# Antibody side chains at a mixed polar and nonpolar site on RNA polymerase subunit alpha

A surface that mixes charged and hydrophobic groups poses a chemical problem: a binder must cover the nonpolar parts without stranding charges away from water. The site considered here, on DNA-directed RNA polymerase subunit alpha or a domain of it, combines helical surface, an acidic loop and a pair of arginines. The binder is an antibody Fv. All structures and binding outcomes below are predicted, and none is measured.

Target sequence: MMFAEVEMKLAQYAQWAGNPLRPLNFPGRSIYARAIPDTIDEDALPALSDEEARAVGNALLALKQHQPQSHRAIEARFFFRMADDEIGRRCGLGTRKRVHEIRQRGYAFLQGRLSV

Starting design: VH: QVQLQESGPGLVKPSETLSLTCTVSGGSITGSLYSWGWIRQPPGKGLEWIGSIYSSGSTKYNPSLKSRVTISVDTSKNQFSLKMNSMTAADTAVYYCARSEYKYDDDSRSFITVDFPYWGQGTLVTVSS VL: QSALTQPPSVSGAPGQRVAISCTGSSANIGGGHSVHWYQQLPRTAPKLLIYGRSNRASGVPDRFSGSQSGTSASLVITGLQPEDEADYFCQSRDSRLKAKVFGTGTKVTVL

This is the structural model for those sequences.
Amino acid sequence: MMFAEVEMKLAQYAQWAGNPLRPLNFPGRSIYARAIPDTIDEDALPALSDEEARAVGNALLALKQHQPQSHRAIEARFFFRMADDEIGRRCGLGTRKRVHEIRQRGYAFLQGRLSV
Amino acid sequence: QVQLQESGPGLVKPSETLSLTCTVSGGSITGSLYSWGWIRQPPGKGLEWIGSIYSSGSTKYNPSLKSRVTISVDTSKNQFSLKMNSMTAADTAVYYCARSEYKYDDDSRSFITVDFPYWGQGTLVTVSS
Amino acid sequence: QSALTQPPSVSGAPGQRVAISCTGSSANIGGGHSVHWYQQLPRTAPKLLIYGRSNRASGVPDRFSGSQSGTSASLVITGLQPEDEADYFCQSRDSRLKAKVFGTGTKVTVL
């Protein structure tokens, strides 16, 4: 898949956002910290630096402004760990296939912003 | 397709520093979806993870060895390396380099680690006085 | 004292089923960390068989299967063949030791 590195950075960012030791004065306090569930089969991913996390956070803010449906689908997938059919139902984004397409468009936007 | 090969001395004197290099071919060391590890195995015994290095340059080490281990990467040579100080006879082992992968798993809706689908052939390091 | 304990040896005749246990604790298998399994032929590097609890690595025959429950995991080999004679190791992350830990190893002998 062409967006595996974007997906990896999103997963790393979700882990960073849930870390209770992250700096409190970082731009845009993470609203996702309580929404990320514990998993039973997760190894800790390598940590993002604060600089890398800022870059991902800024790219996500831009995505929210320019492609709000893609932002919502990606948020639901990575921060709330929803499956695509569940995203379609709960976020009003249509079928599993349509949600997949919406996420792919968002990944392309993020890839351009993150230079990955 | 990706291949890993350890190189370095087979004999190290007690108290000296071991230096090993792993050369990666058939793939790049720089991908963010991979991490690179060192594992050792004393003759006739089990496996011990020494540490890993990530594409970011960050490292994680087995805490039992952390005080004397350094893992580094040289992207221009497509290599990563192990240095282990203060070698003793207990450190005699076959040393392997290996690659871990991160895969997105739809069932868990998260990335999982795949340890270790690719290994070097191993190199025996003997610590002898 | 090993974080993951395996029987030292198991044996079976060709065609039979053998099972290898991997016993851990709440710090590793019981904490939700998945188990990997490796085959090691004499004088060779380990070969990944099972990752992420029960996923077979590429090229691994379906007669190898893995499972885990509670604080333990199991590797099962059905239709045992002479080439399966090897050492087998489990592996998991351990959150107390903050390390990837390997099991004590099991020698499989084909009679």

Numbering runs sequentially along each chain, with no antibody scheme applied. Binder residues are labelled heavy-chain or light-chain, and unlabelled residues are the target's.

In the starting model, heavy-chain Leu33, Tyr54, Tyr102 and Phe111 cover a largely nonpolar patch that includes the target's Ala4, Met8, Ala11, Leu45 and Pro46. Heavy-chain Tyr104 and Asp106 engage Arg77, while light-chain Arg93 lies against Asp43. Each design is made from the running best and compared with it.

## 1. Heavy-chain S32G + light-chain G32P

According to the prediction, the S32G + G32P variant binds the target worse than the running best. Heavy-chain Ser32, in CDR-H1, only grazes Glu5 and Met8, and light-chain Gly32, in CDR-L1, only grazes Ile40 and Asp41. The variant cannot be placed reliably, so its contacts are unknown. Glycine frees a backbone and proline restricts one, so either edit might disturb its loop.

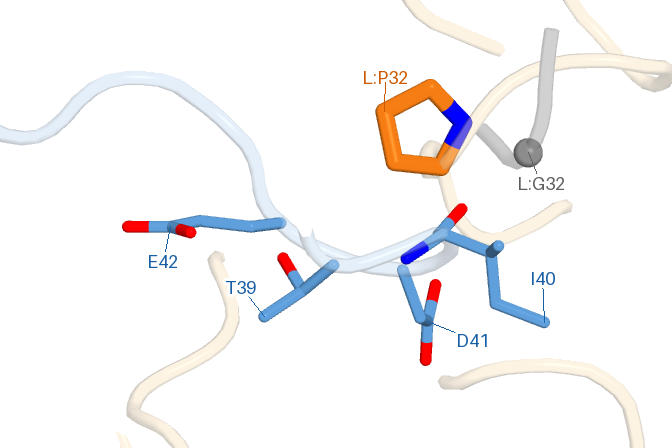
Light-chain G32P near target Thr39 to Glu42, with the variant laid onto the earlier pose, the old side chain gray, the new one orange and target residues blue. Each close-up shows one of several predicted models, with close polar atoms joined by dashes; a bond that most other predictions lack is treated as absent in the text.

## 2. Heavy-chain L33W + light-chain G31L

Grafting L33W + G31L onto the running best loosens its predicted grip on the target. Heavy-chain Leu33 originally rests against Ala4 and Met8, and light-chain Gly31 brushes Ile40. No dependable pose emerges for the variant. Both edits add bulk, which may crowd the interface, but their effects cannot be separated.

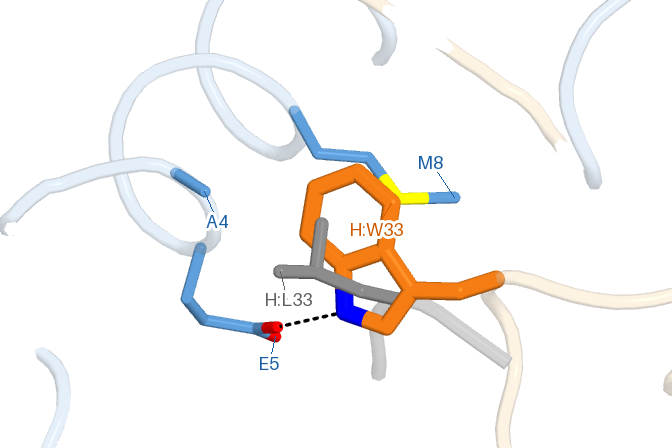
Heavy-chain L33W beside target Ala4, Glu5 and Met8.

## 3. Light-chain R93Y

Swap in R93Y and the binder is expected to bind much like the running best. Light-chain Arg93, in CDR-L3, contacts Asp43, whereas tyrosine spans Glu42 and Asp43. The binder also repositions, and heavy-chain Asp106 loses its salt bridge to Arg77. The wider contact may offset that loss. The edit is not carried forward.

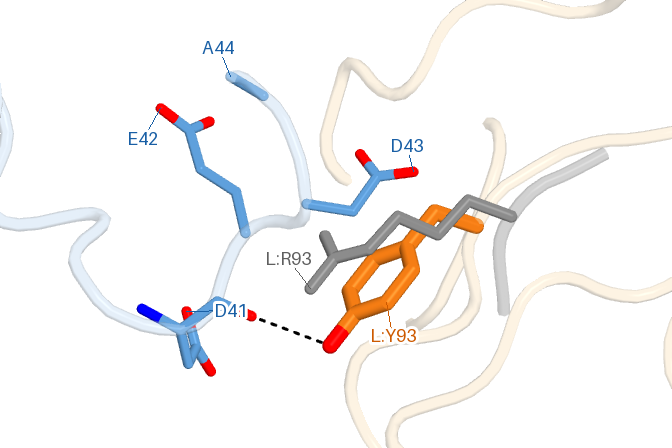
Light-chain R93Y with target Asp41, Glu42, Asp43 and Ala44.

## 4. Heavy-chain S32R

Predicted affinity following S32R, with the running best as reference, decreases. Heavy-chain Ser32 sits at the margin of Glu5 and Met8, and the arginine variant has no trustworthy pose. Arginine could in principle pair with Glu5, but a nearby opposite charge is evidently not enough. Its length or charge may be hard to accommodate here.

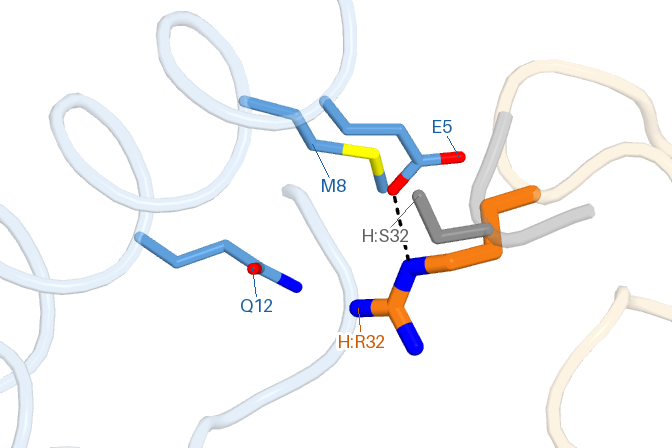
Heavy-chain S32R near target Glu5, Met8 and Gln12.

## 5. Heavy-chain S32Q + light-chain G31P

According to the prediction, the S32Q + G31P variant binds about as well as the running best. Heavy-chain Gln32 makes fuller contact with Glu5 than serine does, while light-chain Pro31 gives up the glycine's faint touch on Ile40. The binder moves, and light-chain Arg93 leaves Asp43. Gains and losses may cancel, and the starting design remains the running best.

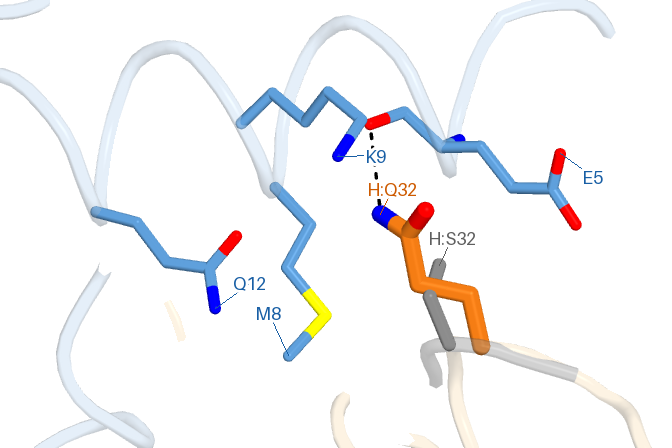
Heavy-chain S32Q with target Glu5, Met8, Lys9 and Gln12.

## 6. Light-chain G32R + H33Q

Grafting G32R + H33Q onto the running best improves its modelled grip on the target. Both original CDR-L1 residues merely skim the acidic loop, light-chain Gly32 at Ile40 and Asp41, and light-chain His33 from Ile40 to Asp43. In an adjusted pose, light-chain Arg32 hydrogen-bonds to Thr39, while light-chain Gln33 just reaches Asp41. A long, cationic hydrogen-bond donor plausibly suits this loop, although neither edit is tested alone. Both are carried forward.

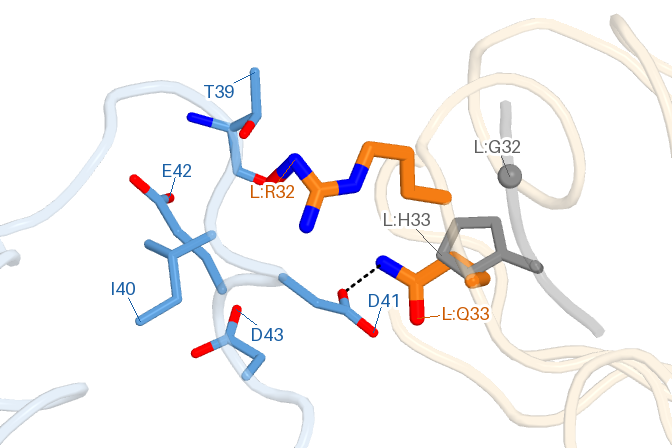
Light-chain G32R + H33Q along target Thr39 to Asp43.

## 7. Heavy-chain R109L + S110R

Swap in R109L + S110R and the binder ends up stronger in the prediction. Heavy-chain Arg109, in CDR-H3, lies against Arg81 and hydrogen-bonds to its backbone. Leucine gives up that bond but covers Arg81, Met82 and Ala83, which offer nonpolar surface.

Heavy-chain Ser110 hardly meets Arg81, whereas arginine contacts it and forms a salt bridge with Asp41, at the price of bringing like charges together. The binder resettles, and light-chain Gln33 gains contact with Glu42. Better packing and charge pairing may both contribute. Both edits are carried forward.

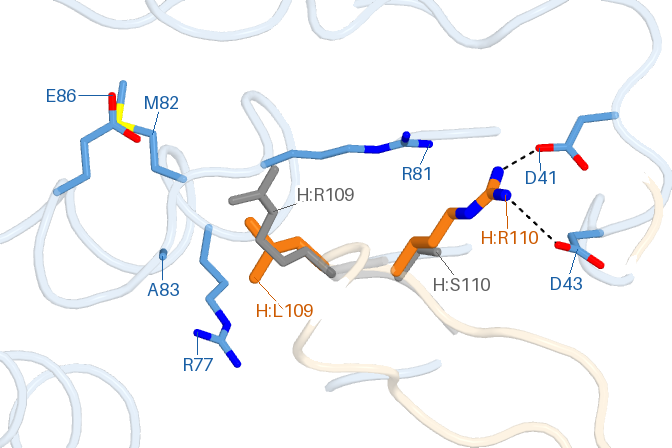
Heavy-chain R109L + S110R with target Asp41, Arg77, Arg81, Met82 and Ala83.

## 8. Heavy-chain L109Y + light-chain Q33Y

Computed affinity following L109Y + Q33Y falls far below that of the running best. Before the edits, heavy-chain Leu109 covers Arg81 to Ala83 and light-chain Gln33 contacts Glu42. Afterwards the pose is too uncertain to interpret. A rigid aromatic ring may fit poorly at either position.

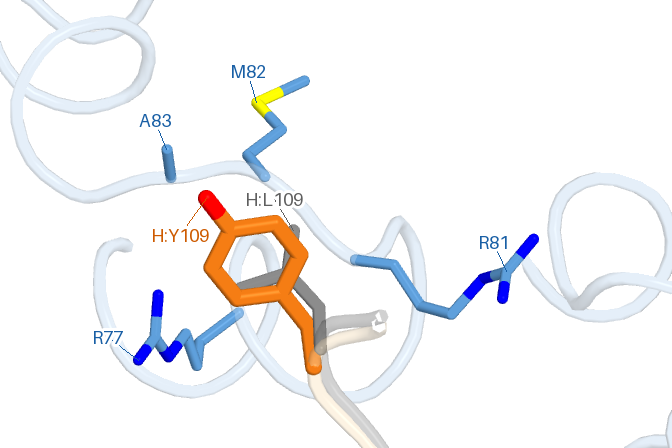
Heavy-chain L109Y beside target Arg77, Arg81, Met82 and Ala83.

## 9. Heavy-chain Y102W

According to the prediction, the Y102W variant binds the target better than the running best. Heavy-chain Trp102, in CDR-H3, meets the same Met8, Leu45 and Pro46 as the tyrosine, and heavy-chain Arg110 gains a hydrogen bond to Thr39. The larger indole probably covers this hydrophobic patch more completely. The gain belongs to this single edit, which is carried forward.

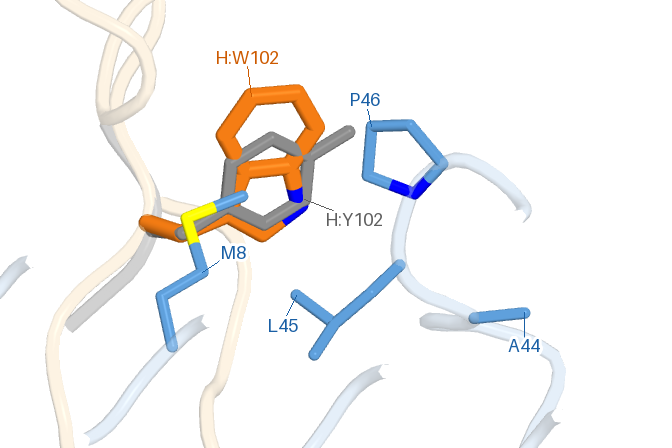
Heavy-chain Y102W against target Met8, Ala44, Leu45 and Pro46.

## 10. Heavy-chain L33P + light-chain S95N

Grafting L33P + S95N onto the running best weakens its predicted hold on the target. Heavy-chain Leu33 spans Ala4, Glu5 and Met8, whereas proline contacts Met8 and Pro46, and heavy-chain Trp102 loses Met8. In CDR-L3, light-chain Asn95 hydrogen-bonds to Asp41, where serine has no lasting contact. The disturbed packing around Met8 seems to outweigh the new polar bond.

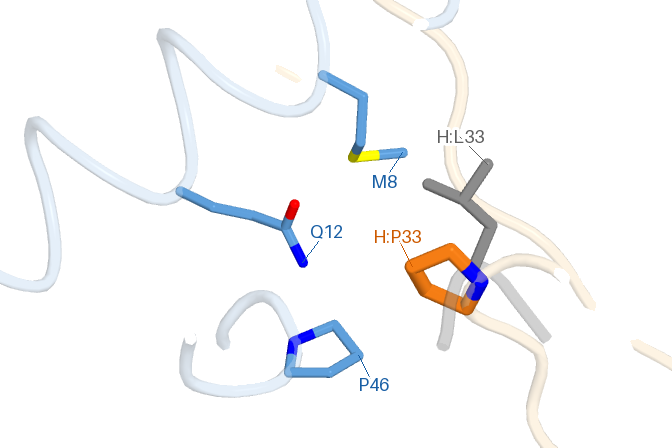
Heavy-chain L33P near target Met8, Gln12 and Pro46, with the old binder laid onto the new pose.

## 11. Heavy-chain L33F + L109Y

Swap in L33F + L109Y and the binder is predicted to be much weaker. Heavy-chain Phe33 keeps the leucine's contacts with Ala4, Glu5 and Met8. Heavy-chain Tyr109 keeps Ala83 but leaves Arg81 and Met82 for Arg77. Heavy-chain Arg110 trades its Thr39 hydrogen bond for a salt bridge with Asp38. L109Y also appears in design 8, so suspicion falls on the tyrosine, though it is never tested alone.

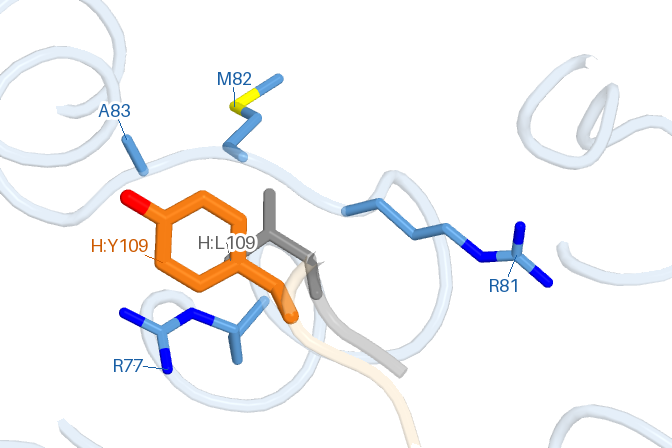
Heavy-chain L109Y with target Arg77, Arg81, Met82 and Ala83.

## 12. Heavy-chain S56N + S108R

Expected affinity following S56N + S108R, with the running best as reference, increases. Heavy-chain Ser56, in CDR-H2, has no consistent partner, but asparagine reaches Pro46 and hydrogen-bonds to the backbone of Ala47. Heavy-chain position 108 makes no stable contact as serine or arginine. Elsewhere, heavy-chain Ser32 gains a hydrogen bond to Glu5, and heavy-chain Arg110 loses its bond to Thr39. The longer reach of the asparagine amide is the likelier explanation, although an indirect effect of S108R remains possible. Both edits are carried forward.

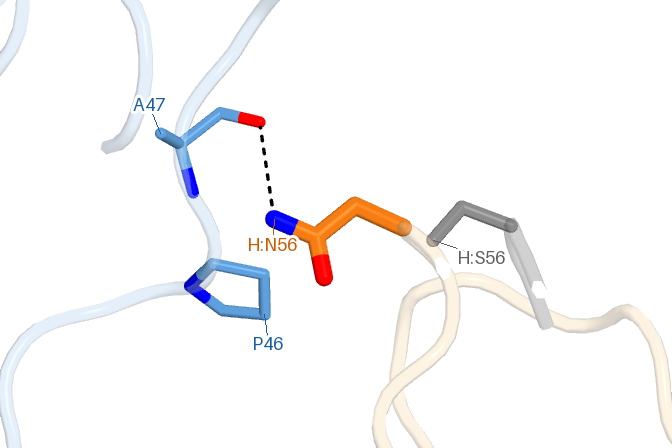
Heavy-chain S56N beside target Pro46 and Ala47.

## 13. Heavy-chain L109D

According to the prediction, the L109D variant binds far worse than the running best. Heavy-chain Asp109 forms a salt bridge with Arg77 but abandons the leucine's contacts with Arg81, Met82 and Ala83. Heavy-chain Leu33 also loses Glu5. Covering that surface appears to matter more than adding an ion pair, whose carboxylate is costly to desolvate.

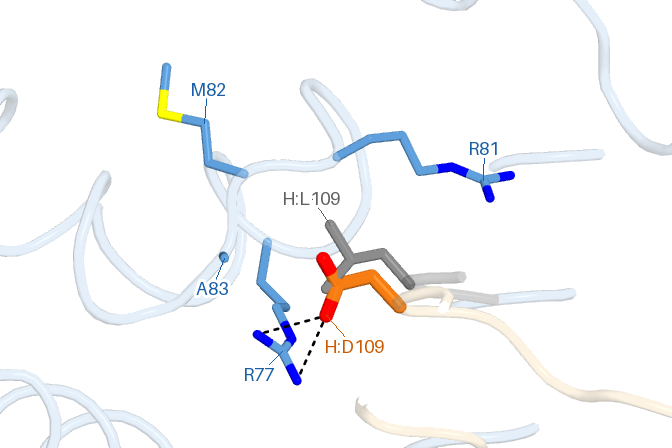
Heavy-chain L109D with target Arg77, Arg81, Met82 and Ala83.

## 14. Heavy-chain R108P + F111V

Grafting R108P + F111V onto the running best greatly loosens its computed grip. Heavy-chain Arg108 has no regular partner, while heavy-chain Phe111 lies across Glu7, Met8 and Ala11. The variant yields no credible pose. Valine may be too small to replace the ring, proline may distort CDR-H3, or both.

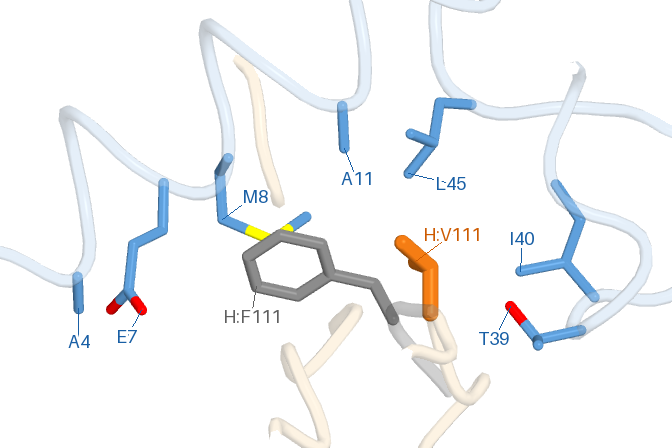
Heavy-chain F111V near target Glu7, Met8, Ala11 and Leu45.

## 15. Heavy-chain R110S + light-chain Q33R

Swap in R110S + Q33R and the binder is modelled as binding about like the running best. Heavy-chain Arg110 by now pairs with Asp38 while sitting close to the like-charged Arg81. Serine removes both attraction and repulsion, and only brushes Arg81. Light-chain Arg33 rests against Asp41 without the glutamine's hydrogen bond to that residue's backbone. The effects may balance, and the salt bridge appears dispensable in this combination. Neither edit is kept.

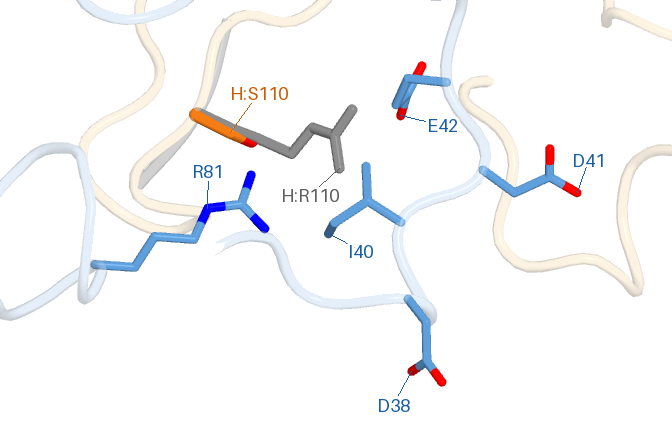
Heavy-chain R110S with target Asp38, Ile40, Asp41, Glu42 and Arg81.

## What this target wants from a binder

The overall best is design 12, which carries heavy-chain S56N + Y102W + S108R + R109L + S110R and light-chain G32R + H33Q. It is predicted to bind far better than the starting design, with a confidently modelled interface.

Final design: VH: QVQLQESGPGLVKPSETLSLTCTVSGGSITGSLYSWGWIRQPPGKGLEWIGSIYSNGSTKYNPSLKSRVTISVDTSKNQFSLKMNSMTAADTAVYYCARSEWKYDDDRLRFITVDFPYWGQGTLVTVSS VL: QSALTQPPSVSGAPGQRVAISCTGSSANIGGRQSVHWYQQLPRTAPKLLIYGRSNRASGVPDRFSGSQSGTSASLVITGLQPEDEADYFCQSRDSRLKAKVFGTGTKVTVL

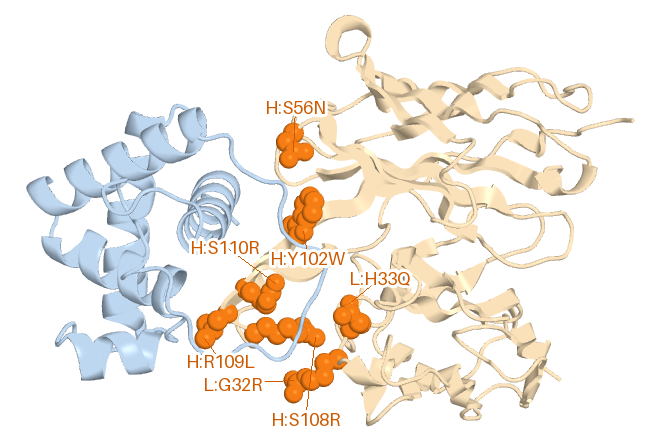
The whole final complex, with the target pale blue, the binder pale orange and side chains that differ from the start as orange spheres.

The predictions favor hydrophobic coverage around the target's Met8, Leu45 and Pro46. Tryptophan at heavy-chain 102 has the clearest support, flanked by the retained heavy-chain Leu33, Tyr54 and Phe111. Arg81 to Ala83 is best served, among the residues tried, by leucine at heavy-chain 109, while heavy-chain Tyr104 and Asp106 attend to Arg77.

At the edges, the predictions favor polar side chains: asparagine at heavy-chain 56 for the Ala47 backbone, serine at heavy-chain 32 for Glu5, and light-chain Arg32 and Gln33 along the acidic loop. Heavy-chain Arg110 and light-chain Arg93 pair with Asp38 and Asp43 in the final model, although each is replaced in a design of similar predicted affinity.

The clearest edits to avoid are heavy-chain L109D and S32R, each unfavorable alone. Tyrosine at heavy-chain 109, aromatics or proline at heavy-chain 33, and valine at heavy-chain 111 are also suspect, though tested only alongside other edits. Overall, the predictions favor adding polar contacts only where the existing nonpolar packing is preserved.